# Design review: a minibinder for a Desulfovibrionaceae DNA-binding protein

The binder covers a largely hydrophobic surface on a DNA-binding protein from Desulfovibrionaceae. This surface comprises a helix with an acidic end, a glycine-containing loop with a tryptophan, and a stretch near the C-terminus.

Target sequence: MNKVDWERPLNEDEKEFKAMVTDHLPAIVCRTEIAKLTGGWLTLNTIKKDDSNGTGPRKRFTSGRKVLYRRDDLIEYGIRRFGLVEIKGIAA

The 89-residue starting design: SQEQQNQQEDEKFKKVVKESEELLKRHPGDKNAQHIHGLLSFIYDVLMPSKDPEIRKLARKFMRKWNKVFQVYKAKLEAEERKKKGGGQ

In silico complex, binder last:
Amino acid sequence: MNKVDWERPLNEDEKEFKAMVTDHLPAIVCRTEIAKLTGGWLTLNTIKKDDSNGTGPRKRFTSGRKVLYRRDDLIEYGIRRFGLVEIKGIAA
Amino acid sequence: SQEQQNQQEDEKFKKVVKESEELLKRHPGDKNAQHIHGLLSFIYDVLMPSKDPEIRKLARKFMRKWNKVFQVYKAKLEAEERKKKGGGQ
């Protein structure tokens, strides 16, 4: 049902990962720069599809033709959507 | 020495990122291979070069953790490759 559960608190590993990534992203991230800024971890095509489905980052903005995200919402989207938890579950 | 161990580990991680890229090339539609490669590349290419030694330490910690996950998933996909060949060598 829900691909992203925004009400689930981040665990300690996820909090550490978010803190680490925060220093390396601008405070506001343009959608078209996501893959470059995240080294391919997050991609334009996936986030566009998720936004269209209502399962993207918690909030987004527009400025003219640009779609923008706060870095915190973007990082949490990445963690919750593709997640350290989901990768770990597949490893079993 | 610790410095030599870190250098050896960083070279290992470079190989791990390359292995994840090669696995993705063999399985280009596999979403988990795509996400694992992207995550390993992000940590290695973006976070490990940080000028902040605490960030480098955390990046190595996460590389170790996700290399473990990657090796398990790689083995799963490679087992599937052998079954498609009718038993493999």

All structures and binding effects described here are computed predictions, and none has been measured.

At the start, binder helix 2 lays L39, F42 and I43 across a patch formed by target F17, V21, T38 and W41. Binder helix 3 covers target M20, pairs lysines with target D13 and E16, and reaches target I87 and I90. Each design is made from the best so far, the incumbent, and compared with it. Mutated positions always refer to the binder.

## Helix 2 along the hydrophobic patch

The first design combines H to I at position 35 with G to L at position 38, and is predicted to underperform the incumbent. Binder H35 originally rests on target F82, while binder G38 grazes the target loop from T38 to W41. The mutant cannot be placed reliably, so crowding by leucine is only a plausible explanation.

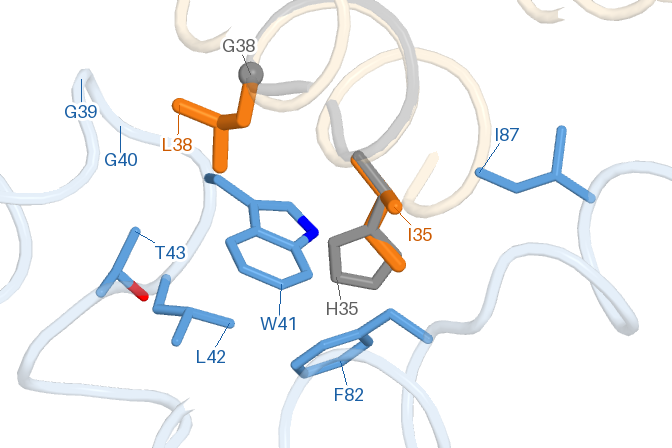
H to I at position 35 and G to L at position 38, overlaid on the incumbent's pose near target G40, W41 and F82, with old side chains gray, new ones orange and target residues blue. Dashes in these pictures mark polar contacts in a single prediction; some don't hold up in repeat predictions, and the text doesn't count them.

With F to S at position 42 and A to L at position 59, predicted binding weakens. Binder F42 ordinarily touches target F17, V21, T38 and W41, whereas binder A59 hardly reaches target M20. No dependable pose emerges. Serine probably leaves the ring's space unfilled, though the leucine may also contribute.

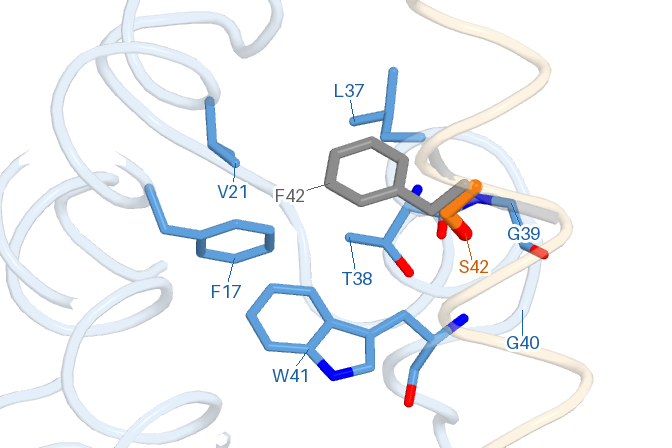
F to S at position 42, overlaid on the incumbent's pose among target F17, V21, T38 and W41.

In terms of predicted binding, H to N at position 35 and P to E at position 49 make the binder far superior to the incumbent. Binder N35 still meets target F82, and E49 reaches target H24, where proline had no lasting contact. Binder F42 gains target H24 and L25, and binder S41 gains target G39, while binder L47 leaves target M20, V21 and H24. Removing proline may let the helix end settle differently, but neither mutation is isolated. Both carry forward.

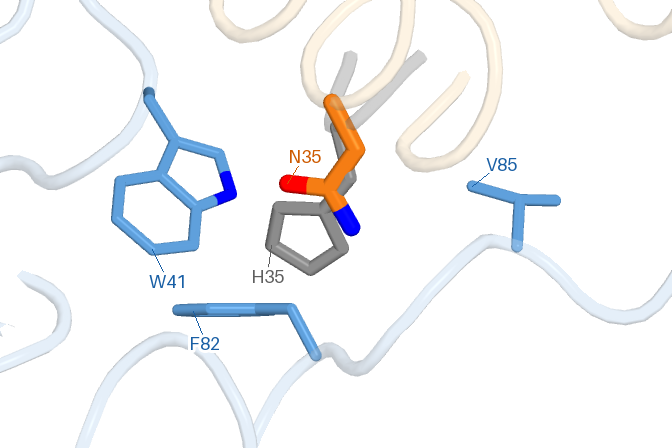
H to N at position 35, beside target W41, F82 and V85.

Together, Q to Y at position 34, N to Y at position 35 and V to T at position 46 are expected to strongly disfavor complex formation. In the incumbent, these positions respectively skim target T43, touch F82, and lie against V21 and H24. The new pose is uncertain. Two large rings may be hard to accommodate, and threonine adds polarity at a hydrophobic contact.

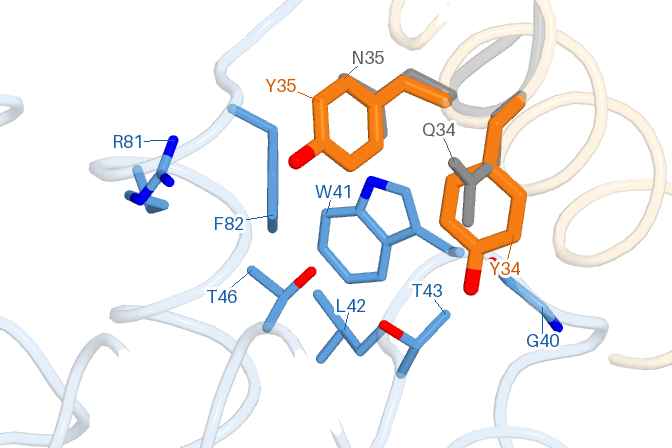
Q to Y at position 34 and N to Y at position 35, overlaid on the incumbent's pose near target T43 and F82.

## Around target G39 and H24

The design with S to H at position 41, D to N at position 45 and Y to K at position 73 is predicted to fall far short of the incumbent. Binder H41 hydrogen-bonds to the backbone of target G39, but position 45 loses its faint contacts and position 73 releases target I90. The whole pose shifts, separating binder F42 from target L25. The lost packing may outweigh the new bond.

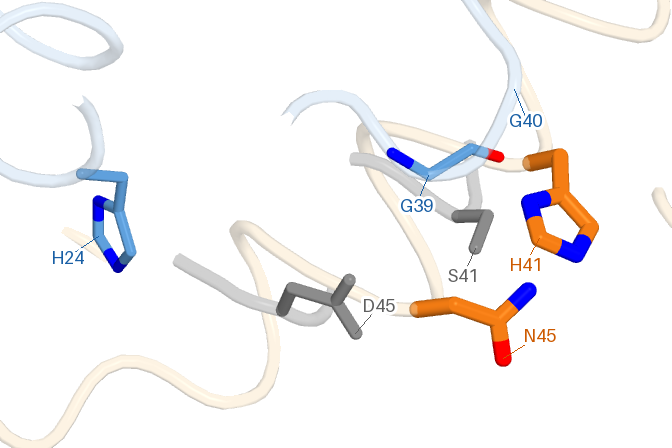
S to H at position 41 and D to N at position 45, with target H24, G39 and G40.

With N to D at position 6, S to N at position 41 and D to Q at position 45, modelled binding improves. Binder N41 hydrogen-bonds to the backbone of target G39, which serine simply rested against. Glycine leaves its backbone accessible, which plausibly suits a short amide. Binder Q45 only brushes the target, and position 6 has no stable contact in either form. All three mutations enter the incumbent.

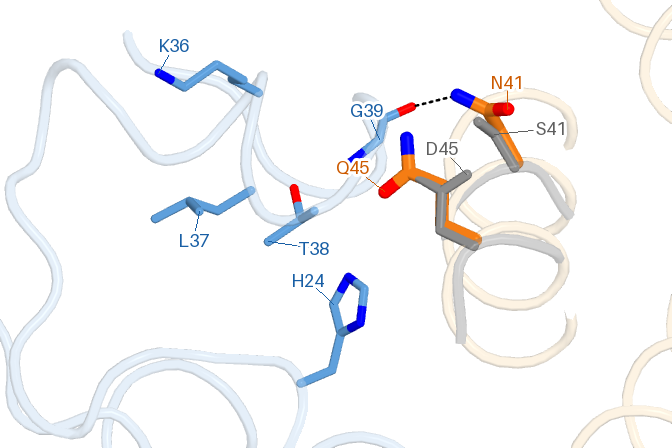
S to N at position 41 and D to Q at position 45, near target H24 and K36 through G39.

N to F at position 32 and Q to M at position 45 leave the binder on par with the incumbent in predicted binding. Position 32 touches target I87 either way, and methionine settles against target G39. Binder K61 gains a salt bridge to target D13, while binder F42 loses target H24. The added hydrophobic surface brings no evident benefit, and the incumbent stays.

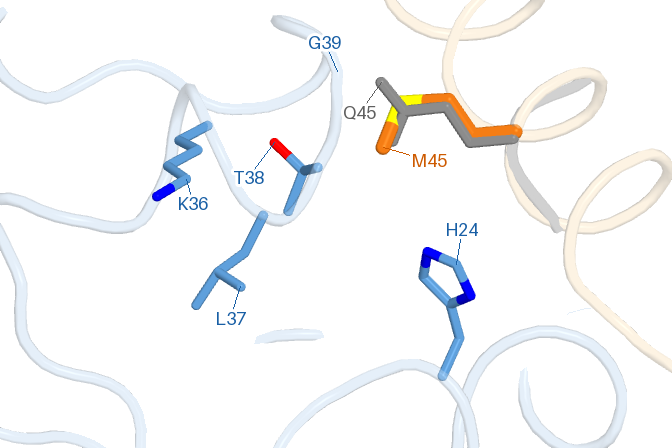
Q to M at position 45, near target H24, L37 and G39.

Q to R at position 34 with F to Y at position 42 is computed to strongly disfavor complex formation. Arginine finds no regular partner. Tyrosine keeps target V21, T38 and W41 and hydrogen-bonds to H24, but loses phenylalanine's contacts with target F17 and L25. Binder E49 also stops packing against target H24. The hydroxyl may keep the ring from seating fully.

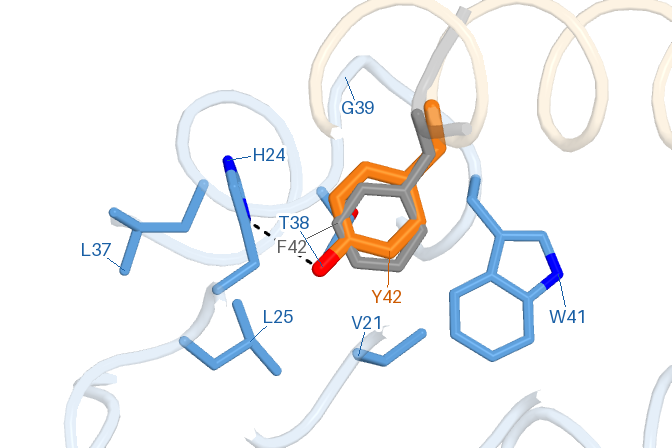
F to Y at position 42, among target V21, H24, L25 and W41.

Pairing N to S at position 41 with F to Y at position 42 gives a binder predicted to underperform the incumbent by a wide margin. Serine preserves the backbone bond to target G39, while tyrosine again loses target F17 and L25. Similar losses with different companion mutations point to tyrosine as the likely cause.

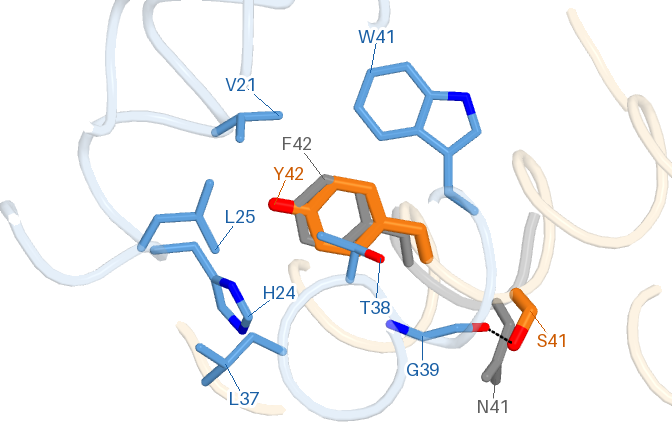
N to S at position 41 and F to Y at position 42, with target V21, L25, G39 and W41.

With E to K at position 49 and Y to D at position 73, predicted binding weakens sharply. Lysine gives up glutamate's hydrogen bond and packing with target H24, and aspartate gives up target I90. Binder L47 returns to its starting contacts as F42 leaves target H24 and L25. Either mutation could be responsible, since lysine cannot accept a hydrogen bond and aspartate offers isoleucine little nonpolar surface.

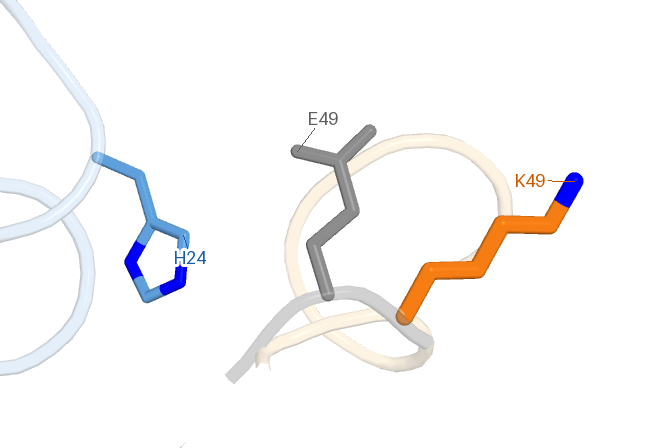
E to K at position 49, with target H24.

In modelled binding, L to I at position 39 and N to P at position 41 make the binder inferior to the incumbent. Isoleucine retains target F17 and W41, but proline loses the bond to target G39 and may strain the helix. New hydrogen bonds from binder Q45 to target H24 and the L37 backbone apparently do not compensate.

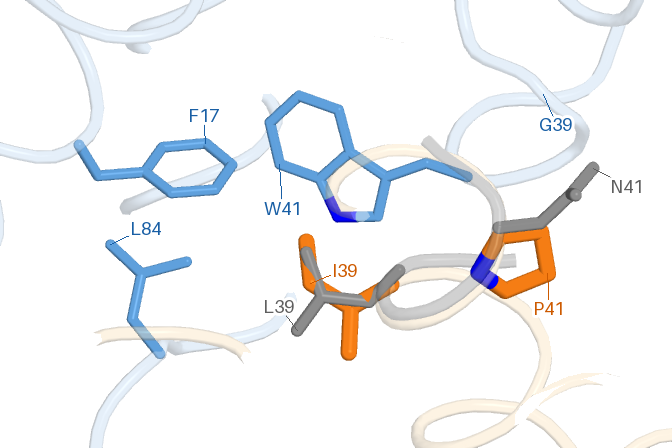
L to I at position 39 and N to P at position 41, near target F17, G39 and W41.

## Helix 3 and its neighbors, from target D13 to I90

E to K at position 49, A to L at position 59 and K to E at position 65 are expected to heavily disfavor complex formation. Binder K49 touches target H24 without the hydrogen bond, and position 59 stays on target M20. Position 65 loses its salt bridge to target D13, which may now repel it. Both polar losses plausibly matter.

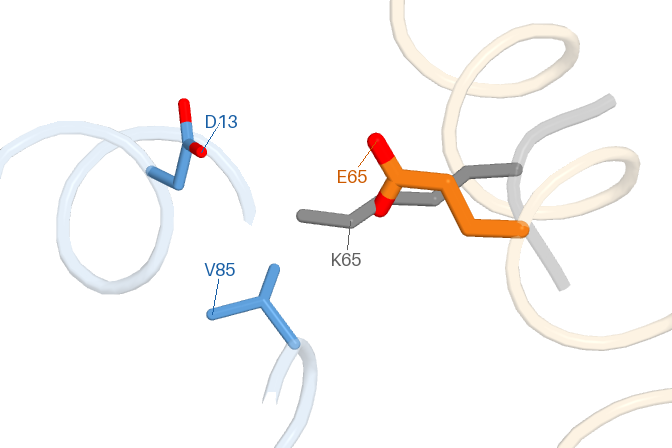
K to E at position 65, with target D13 and V85.

The design carrying E to D at position 49, R to K at position 56 and W to K at position 66 is predicted to outperform the incumbent. Aspartate keeps the hydrogen bond to target H24, and position 56 remains without a steady partner. Binder K66 bonds to the backbone of target L84, a residue that tryptophan packed against. Binder L39 now reaches target L84, and binder K61 and F62 gain target D13, perhaps because removing the bulky ring permits a closer fit. All three mutations carry forward.

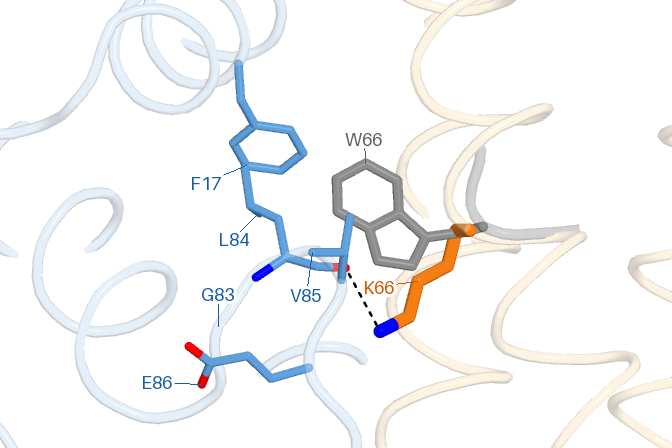
W to K at position 66, near target F17, L84 and V85.

With K to R at position 56 and K to A at position 66, computed binding holds steady. Alanine loses the bond to target L84 and merely grazes V85, while binder L39 also loses target L84. These contacts therefore seem dispensable, and the preceding gain may owe more to removing tryptophan or shortening the acid at position 49. The incumbent is retained.

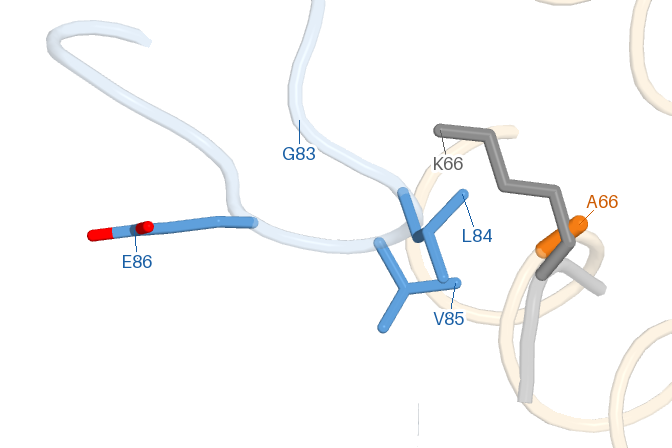
K to A at position 66, beside target G83 through E86.

N to Q at position 35, G to T at position 38 and K to A at position 61 make the binder inferior to the incumbent in predicted binding. Glutamine bonds to the backbone of target F82 and threonine meets target G40, but alanine forfeits the salt bridges to target D13 and E16. Binder F42 also loses target L25. Lost charge pairing and added bulk at position 38 are both credible causes.

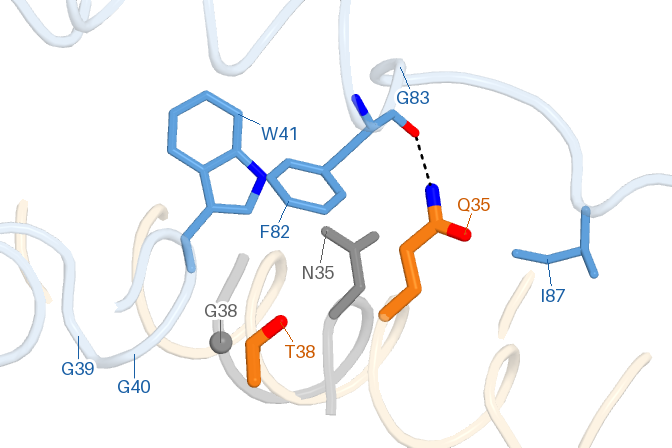
N to Q at position 35 and G to T at position 38, near target G40, W41 and F82.

I to Y at position 43, Y to L at position 73 and K to T at position 76 are predicted to disfavor complex formation. Binder Y43 keeps target F17 and M20. Leucine holds target I90 but loses I87, and threonine drops lysine's contact with I90. Thinner coverage of these isoleucines may explain the result, although contacts with target F82 and D13 are also lost.

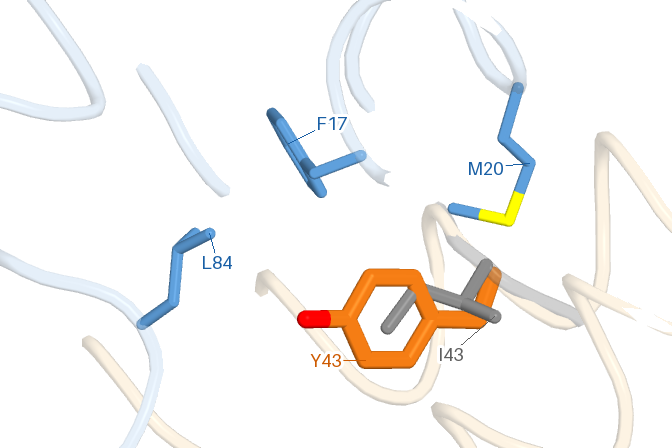
I to Y at position 43, with target F17, M20 and L84.

## The interface as a whole

The best design is predicted to bind far better than the start. It carries binder D6, N35, N41, Q45, D49, K56 and K66, and its interface is modelled with confidence.

Final sequence: SQEQQDQQEDEKFKKVVKESEELLKRHPGDKNAQNIHGLLNFIYQVLMDSKDPEIKKLARKFMRKKNKVFQVYKAKLEAEERKKKGGGQ

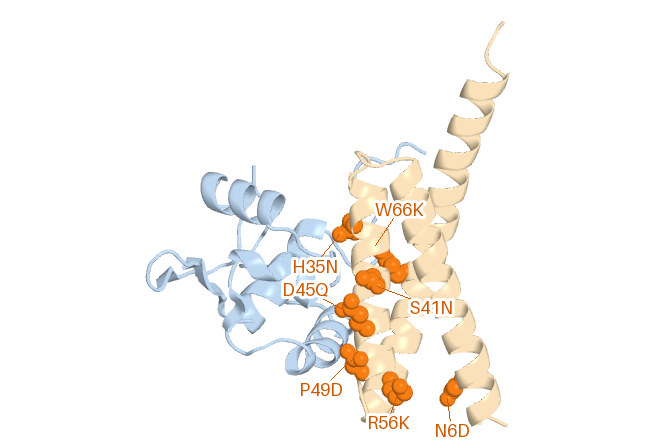
The final complex, with the target pale blue, the binder pale orange and side chains that differ from the start as orange spheres.

The predictions favor a hydrophobic center, with binder F42 against target V21, L25, T38 and W41, and binder L39, I43, I55, L58 and F62 covering the area around target F17 and M20. Around it, they favor an acid at position 49 for target H24, asparagine at 41 for the target G39 backbone, and lysines at 61 and 65 for the target's acidic D13 and E16. Binder N35 suits target F82, and binder Y73 covers target I87 and I90. Position 66 accepts lysine or alanine.

Because the mutations come in groups, the cautions are inferences. The predictions argue against serine or tyrosine at binder position 42, proline at 41, lysine at 49, larger residues at 38, charged residues at 73, and removing the lysines at 61 or 65.